Student: The target is a polymerase nucleotidyl transferase domain-containing protein, with this sequence: MNSILQDRLDAIKELYKRYKVRSLYSFGSVNTPRFTEHSDIDLLIEFDPSISLEEYADNCFSLRARLVKLFKRKIDLVTNRSLSNPYFIADIEQGKQLLYGAL

The starting nanobody, numbered sequentially rather than by an antibody scheme, is: QVQLQESGGGLEQPGGSLRLSCATSGVLFNLLGLGWYRQAPGKQRELVATFASRRIILYADFVEGRFTISRDNAKNTVYLQMNGLRPEDTAVYYCHAGQLDEAEGEPVHYWGQGTQVTVSS

The two are predicted to dock like this:
């Protein structure tokens, strides 16, 4: 696990619980040697399916903002329900790493 | 200072179309959710469609594929294309921006003044 992620796991765990995140994965360059100080952090998130659409939208806004502050970087946030490109899905599945949550 | 100004509302027939626009200023697009809510008389305000992040778009179930949210970052404008309009779509449509207030730990909501959409019965 990249140290930028490892060093912040406790803070990520608190955000996870506060915003009802069921699972959180990293993908993209943060999981590779290509990761630099200018790279975005790409995250795949699944929220608890019981939350309302309004809460889902609020949690996306709030969580992304908090992650930007936590990492001091641009955060690219996606969810399984927002994925439709099969090549992008395949790339995520090959390179994704579980940070927190149930399998 | 966040400012949101809606336009494009009006009177339409069932099955008709309208395109709503929201001009934005003072918004940090990479950090804010941006979208549309509506409120009919005597009803609670409800989400219609929103960009929840750069890659997440949410639609309410009642949209049923009839509405499309889009944005033009060069013009700082978000749009709602409304097709297949029904009388139950009659409401004031509000542009909305959402952001986390670090001091309060809760979402901060910014609202436009609203634009009336009326679909005749």
């Amino acid at each position: 696990m990249n140290s930028i992620l490892q060093d912040r796991l406790d803070a990520i765990k608190e955000l996870y619980k506060r915003y009802k995140v069921r699972s959180l994965y990293s993908f993209g360059s943060v999981n590779t040697p290509r990761f630099t100080e200018h790279s975005d952090i790409d995250l795949l998130i699944e929220f608890d399916p019981s939350i309302s659409l309004e809460e889902y939208a609020d949690n996306c806004f709030s969580l992304r903002a908090r992650l930007v502050k936590l990492f001091k970087r641009k955060i690219d946030l996606v969810t399984n329900r927002s994925l439709s490109n099969p090549y992008f899905i395949a790339d995520i599945e090959q390179g994704k790493q579980l940070l927190y949550g149930a399998l | 200072q966040v400012q949101l100004q809606e336009s494009g509302g009006g009177l339409e027939q069932p099955g008709g179309s309208l395109r709503l626009s929201c001009a934005t200023s003072g918004v940090l697009f990479n950090l804010l959710g941006l979208g549309w809510y509506r409120q009919a008389p005597g009803k609670q305000r409800e989400l219609v469609a929103t960009f929840a992040s750069r890659r997440i778009i949410l639609y309410a179930d009642f949209v049923e594929g009839r509405f499309t949210i889009s944005r033009d970052n060069a013009k700082n404008t978000v749009y709602l294309q409304m097709n297949g309009l029904r009388p139950e779509d009659t409401a004031v449509y509000y542009c909305h921006a959402g952001q986390l207030d670090e001091a309060e730990g809760e979402p901060v909501h910014y609202w436009g003044q609203g634009t009336q959409v009326t679909v005749s019965s």

All structures and changes in binding here are computed, not measured.

Is the L31S, L58F variant predicted to bind less well than the starting design?

Tutor: Yes, much weaker binding is predicted. The binder's Leu58, in CDR2, rests against the target's helical Leu53, Tyr56 and Ala57, while Leu31 in CDR1 only grazes the target's Arg64. The variant has no reliable placement on the target. An aromatic ring may fit poorly where leucine sat, but either mutation could be responsible.

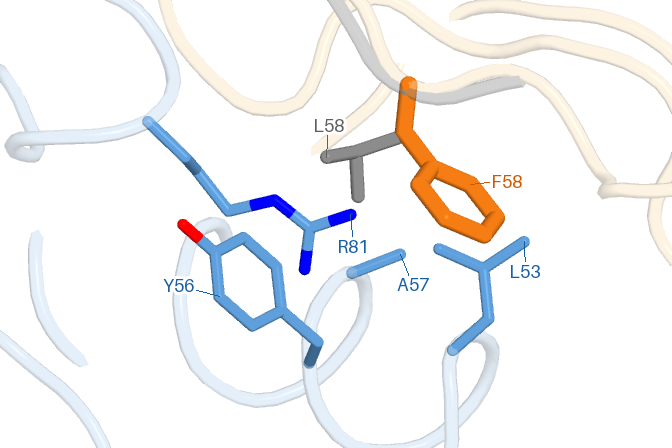
L58F overlaid on the earlier pose near Leu53, Tyr56 and Ala57, with the old side chain gray, the new one orange and target residues blue. Dashes in these pictures mark polar contacts in a single prediction; some don't hold up in repeat predictions, and the text doesn't count them.

Student: How does the R55I, G105N variant compare with the best design so far?

Tutor: It is predicted to bind more weakly. Arg55 in CDR2 forms a salt bridge with the target's Asp76 and lies against its Val78 and Phe88; the backbone of Gly105 in CDR3 hydrogen-bonds to the target's Arg18. Isoleucine cannot supply that charge, a plausible cost, though the new pose is too uncertain to tell.

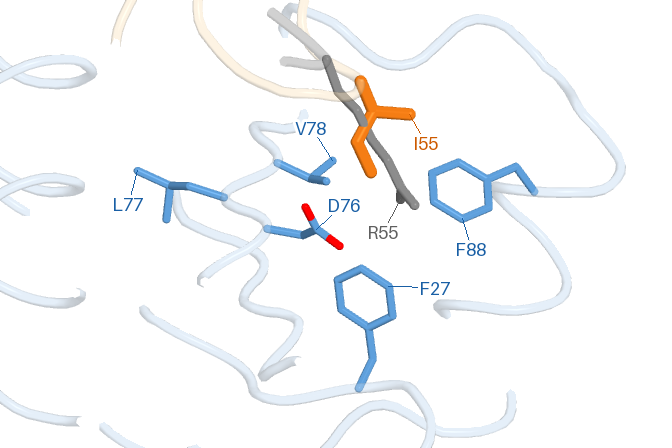
R55I near the target's Asp76, Val78 and Phe88.

Student: Describe the change in predicted affinity from L34D with I56R.

Tutor: Predicted affinity falls sharply. Ile56 in CDR2 covers the target's Leu77, Val78 and Thr79, whereas Leu34 in CDR1 makes no lasting contact. No dependable pose emerges. Arginine may suit that largely nonpolar patch badly, or aspartate may disturb the nanobody's own fold.

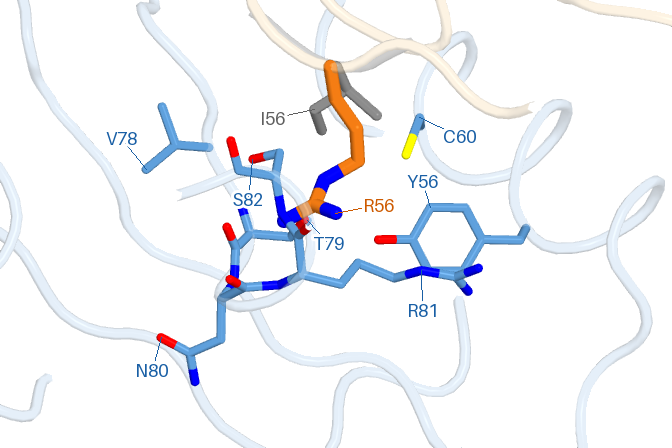
I56R overlaid on the earlier pose near the target's Val78 and Thr79.

Student: Is L100W predicted to make a better or a worse binder?

Tutor: A worse one, by prediction. Leu100 in CDR3 lies along the target's helix at Ser62, Ala65 and Arg66. With tryptophan, the binder's position becomes uncertain, which suggests the large ring is hard to accommodate there.

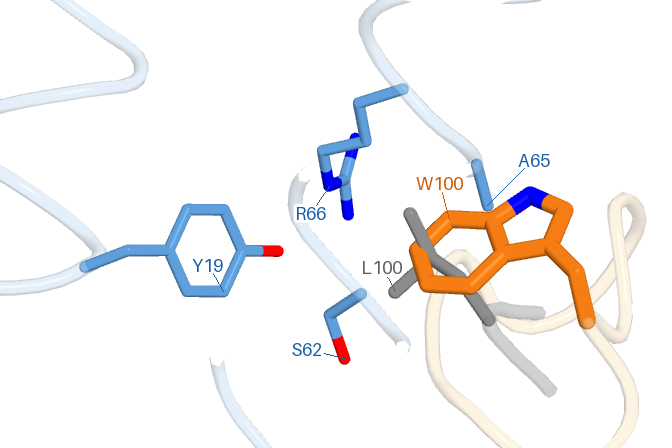
L100W near the target's Ser62, Ala65 and Arg66.

Student: True or false: Y59D with L100Q would cost the binder some predicted binding.

Tutor: True, a large loss is predicted. Tyr59 in CDR2 only brushes the target's Leu53, and glutamine puts a polar group where Leu100 met the target's helix. Both mutations remove hydrophobic surface, but without a trustworthy pose I cannot divide the blame.

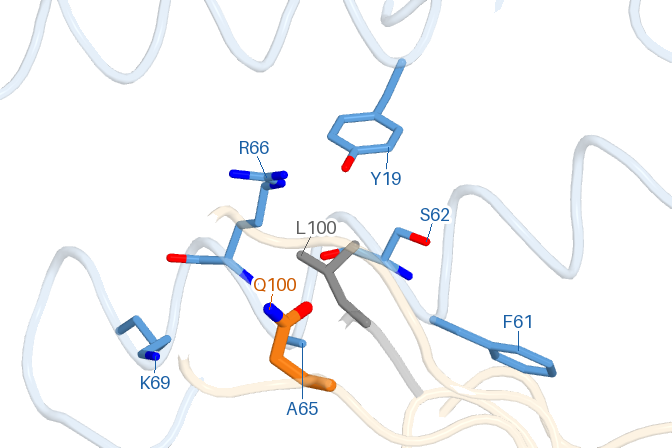
L100Q overlaid on the earlier pose near the target's Ser62, Ala65 and Arg66.

Student: Does L58K raise, lower or preserve predicted binding?

Tutor: It lowers predicted binding greatly, and no convincing pose remains. This isolates position 58: a flexible, charged lysine presumably cannot replace leucine's nonpolar fit against the target's Leu53, Tyr56 and Ala57.

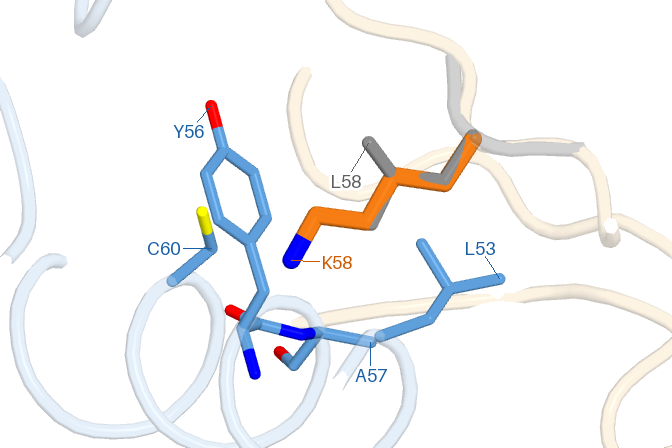
L58K overlaid on the earlier pose near the target's Leu53, Tyr56 and Ala57.

Student: Is weaker binding expected from R55M with L58W?

Tutor: Yes, far weaker binding is expected. Methionine cannot form Arg55's salt bridge with the target's Asp76, and tryptophan is much bulkier than the leucine beside the target's Tyr56. Either could explain why the variant finds no clear seat.

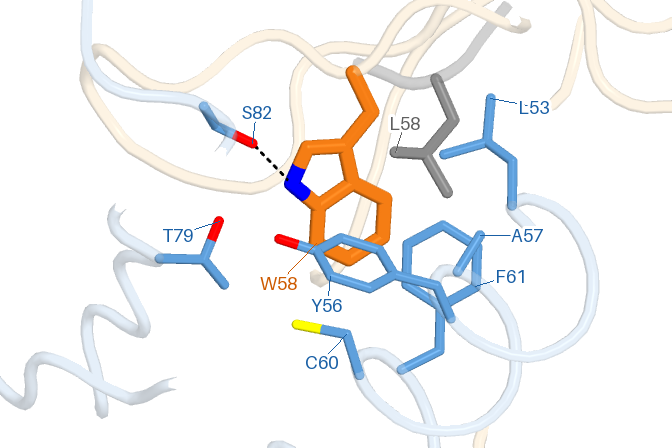
L58W near the target's Leu53, Tyr56 and Ala57.

Student: Describe how the L32E, A52L variant is predicted to bind compared with the best design so far.

Tutor: It is expected to bind about equally well, so neither mutation is kept. In CDR2, Ala52 touches the target's Cys60, and leucine extends that contact to Tyr56 and Ala57. In CDR1, Leu32 skims the target's Arg64, but glutamate finds no steady partner. There seems to be room at position 52, though the pair brings no net gain.

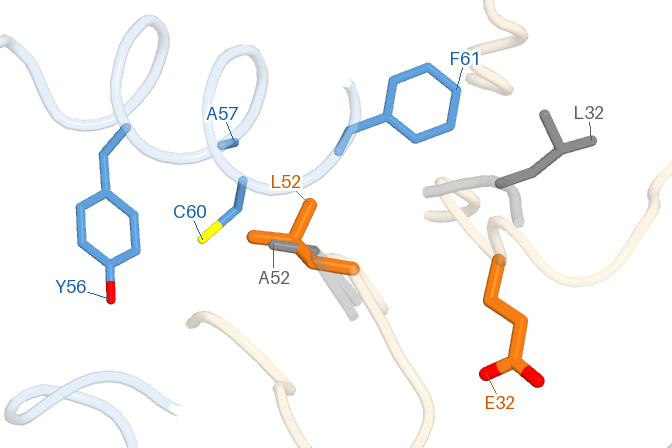
A52L, from the L32E, A52L variant, near the target's Tyr56, Ala57 and Cys60.

Student: What happens to predicted affinity with G33N and L58Y?

Tutor: Predicted affinity drops steeply, and the pose is unresolved. Gly33 in CDR1 is only just within reach of the target's Phe61, and asparagine might crowd that spot. Tyrosine again puts a ring where Leu58 met the target's Leu53, Tyr56 and Ala57. The two effects cannot be separated.

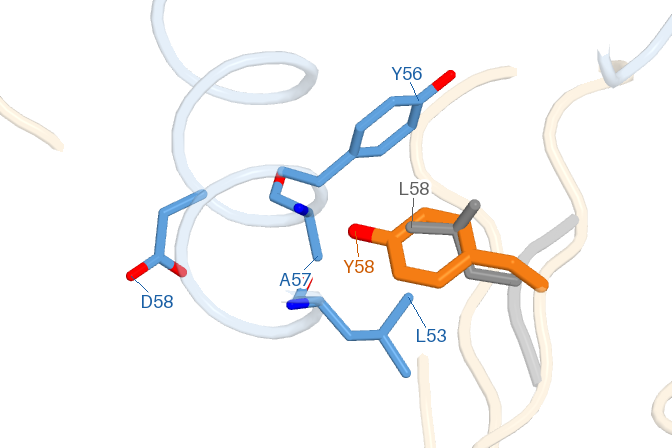
L58Y overlaid on the earlier pose near the target's Leu53, Tyr56 and Ala57.

Student: Could you assess whether L58M with E106D is predicted to make a better or a worse binder?

Tutor: A worse binder is predicted, with no reliable pose. Glu106 in CDR3 forms a salt bridge with the target's Arg18, and aspartate has less reach. Methionine stays nonpolar but lacks Leu58's branch. Every replacement at 58 so far accompanies a loss, suggesting that shape matters, although only lysine is tested alone.

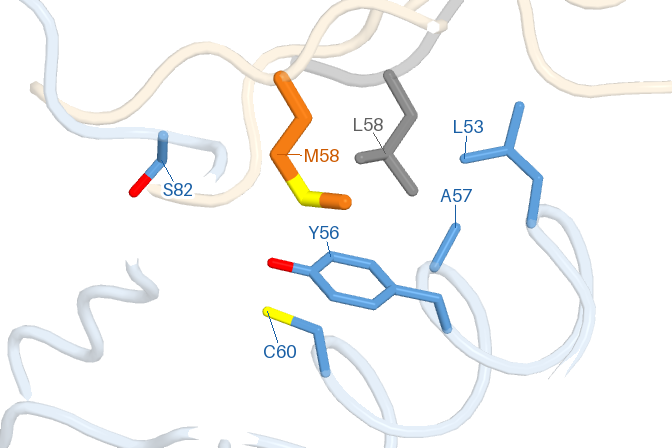
L58M near the target's Leu53, Tyr56 and Ala57.

Student: True or false: R55M with L100I would cost some predicted binding.

Tutor: True, the prediction is a loss. Position 55 again gives up the charge that pairs with the target's Asp76, while isoleucine changes the branching beside the target's Ala65. The pose is too doubtful to show which matters.

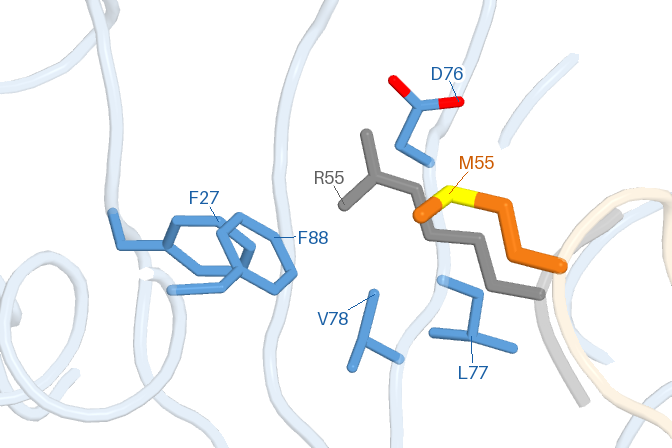
R55M near the target's Asp76, Val78 and Phe88.

Student: Indicate whether F51V with L100I raises, lowers or preserves predicted binding.

Tutor: It preserves predicted binding, and the starting design stays the best so far. Ile100 keeps the target's Ala65 but not Ser62 or Arg66. In CDR2, Val51 loses phenylalanine's faint contact with the target's Phe61, and Ala52 leaves the target's Cys60. Since isoleucine is tolerated here, R55M is the likelier cause of the previous loss.

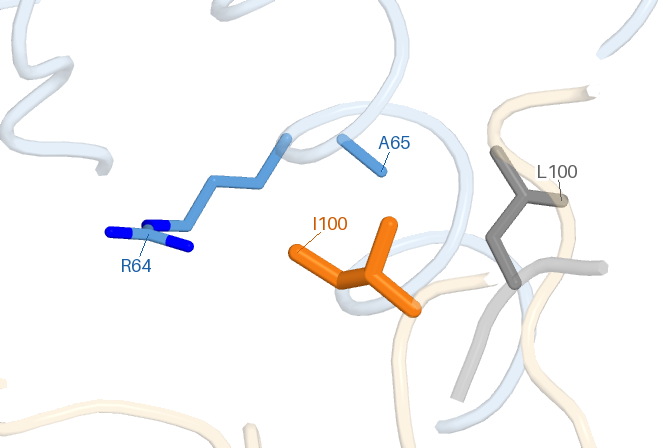
L100I near the target's Arg64 and Ala65, with the old binder overlaid on the new pose.

Student: Is the P107S variant expected to bind less well?

Tutor: No, comparable binding is expected, and it is not kept. This CDR3 residue trades light contact with the target's Asp58 and Ser62 for light contact with Ser62 and Ala65. The binder's Leu32 and Leu100 gain the target's Arg64 and Val68, respectively, while the Ala52 contact and Glu106's bridge to the target's Arg18 disappear. These shifts may cancel.

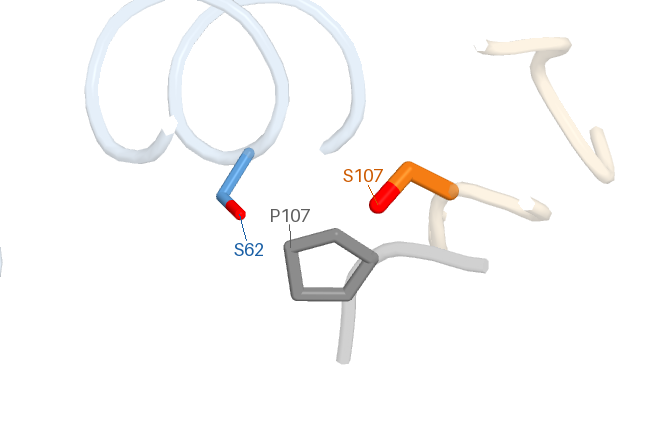
P107S near the target's Ser62, with the old binder overlaid on the new pose.

Student: How is the F29S variant predicted to bind compared with the best design so far?

Tutor: It is predicted to bind more tightly and becomes the best design so far. Neither side chain at this CDR1 position steadily touches the target, so the effect looks indirect, perhaps through loop shape. Leu32 settles against the target's Arg64, Leu100 reaches its Val68, and Ala103's backbone hydrogen-bonds to its Lys69. The bridge from Glu106 to the target's Arg18 is lost, so it appears dispensable.

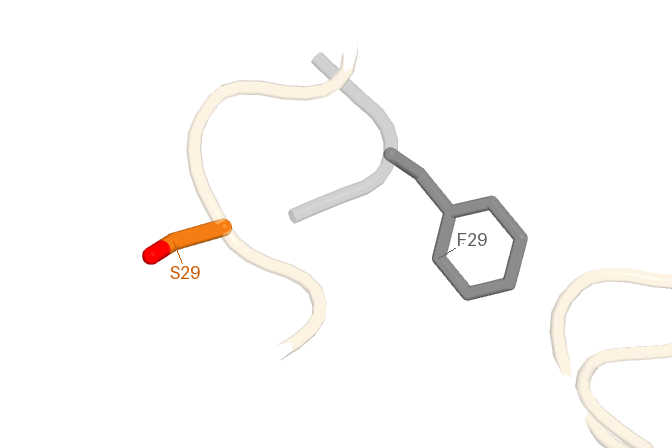
F29S, with the old binder overlaid on the new pose and no target residue near enough to draw.

Student: Describe the change in predicted affinity from adding I57T and G98A.

Tutor: Predicted affinity rises, and both mutations join F29S in the best design so far. Gly98 in CDR3 has no stable contact, but alanine's methyl group meets the target's Phe61. Position 57 in CDR2 stays out of steady contact either way. The added nonpolar contact is a plausible explanation, though threonine may contribute.

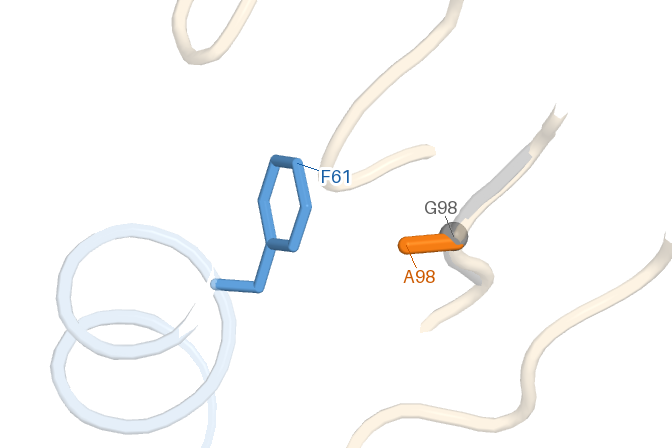
G98A beside the target's Phe61.

Student: Are S53N and R55P expected to turn that design into a better or a worse binder?

Tutor: A worse one, as modelled. Ser53 in CDR2 hydrogen-bonds to the backbone of the target's Leu77, which asparagine merely brushes. Proline gives up Arg55's salt bridge to the target's Asp76, its contacts with Val78 and Phe88, and a backbone hydrogen bond with Ser82. The binder's Ile56 also slips off the target's Leu77 and Val78, so CDR2 seems to lose its hold on that strand.

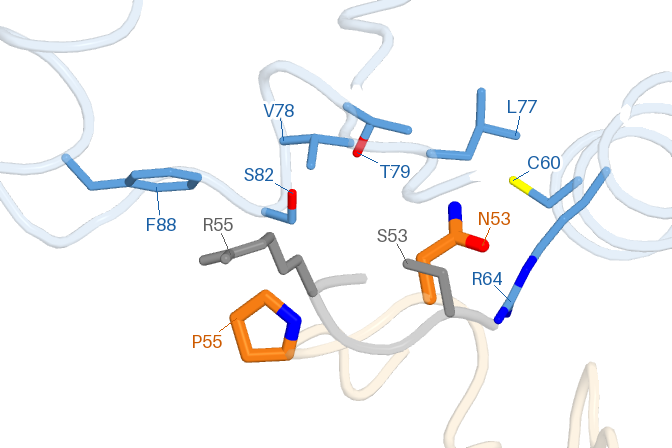
R55P and S53N near the target's Leu77, Val78, Ser82 and Phe88.

Student: True or false: S53E with I56G would cost some predicted binding.

Tutor: True, the computed loss is large. Glu53 swaps serine's hydrogen bond for new ones to the target's Thr79 backbone and Ser82, and lies against its Leu77 and Val78. But glycine removes the side chain covering all four residues, and the binder's Arg55 loses its hold on the target's Val78 and Ser82. The new hydrogen bonds apparently cannot compensate.

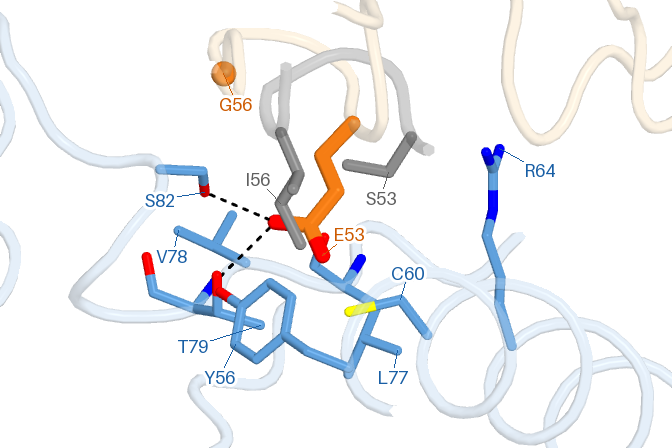
S53E and I56G near the target's Leu77, Val78, Thr79 and Ser82.

Student: Do L32D and R54H raise, lower or preserve predicted binding?

Tutor: They lower predicted binding greatly. Leu32 now lies against the target's Phe61, Arg64 and Ala65; aspartate keeps only Arg64, though it adds a salt bridge there. In CDR2, the shorter, mostly neutral histidine loses Arg54's bridge to the target's Asp76. Leu31's backbone hydrogen bond to the target's Arg64 also goes. Since an acid at 32 is tolerated earlier, I suspect R54H, but the background differs and neither mutation is isolated.

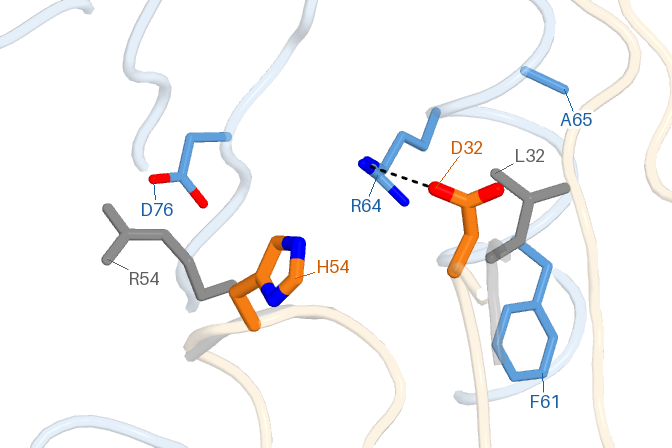
L32D and R54H near the target's Phe61, Arg64, Ala65 and Asp76.

Student: Which design is best overall?

Tutor: The one carrying F29S, I57T and G98A. It is predicted to bind far better than the start, with moderate confidence in its interface. Its sequence is: QVQLQESGGGLEQPGGSLRLSCATSGVLSNLLGLGWYRQAPGKQRELVATFASRRITLYADFVEGRFTISRDNAKNTVYLQMNGLRPEDTAVYYCHAAQLDEAEGEPVHYWGQGTQVTVSS

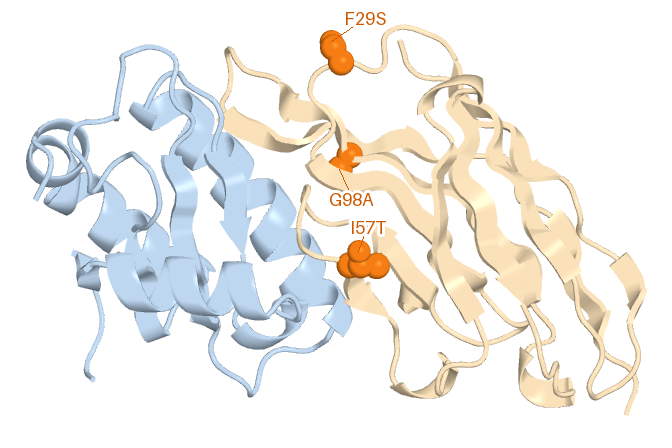
The final complex, with the target pale blue, the binder pale orange and the side chains that differ from the start as orange spheres.

Student: What does this target want from a binder?

Tutor: The predictions favor a hold on both its helical surface and the strand from Asp76 to Val78. At the strand, they favor the binder's Arg54 and Arg55 pairing with the target's Asp76, a small Ser53 bonding to its Leu77 backbone, and a branched, nonpolar Ile56 covering Leu77 through Thr79.

On the helical surface, they favor Leu58 against the target's Leu53, Tyr56 and Ala57, and a medium aliphatic residue at 100 against its Ala65. The binder's Leu32, His96, Ala98 and Pro107 surround the target's Phe61, and serine at 29 seems to help indirectly. Framework Leu47 meets the target's Leu53 and Glu54, and Glu106 ends up paired with its Arg66, though Leu47 and His96 are never varied.

The predictions disfavor lysine at 58 and tryptophan at 100 most directly. Paired mutations also argue against other replacements for Leu58, glutamine at 100, arginine or glycine at 56, and losing either arginine facing the target's Asp76.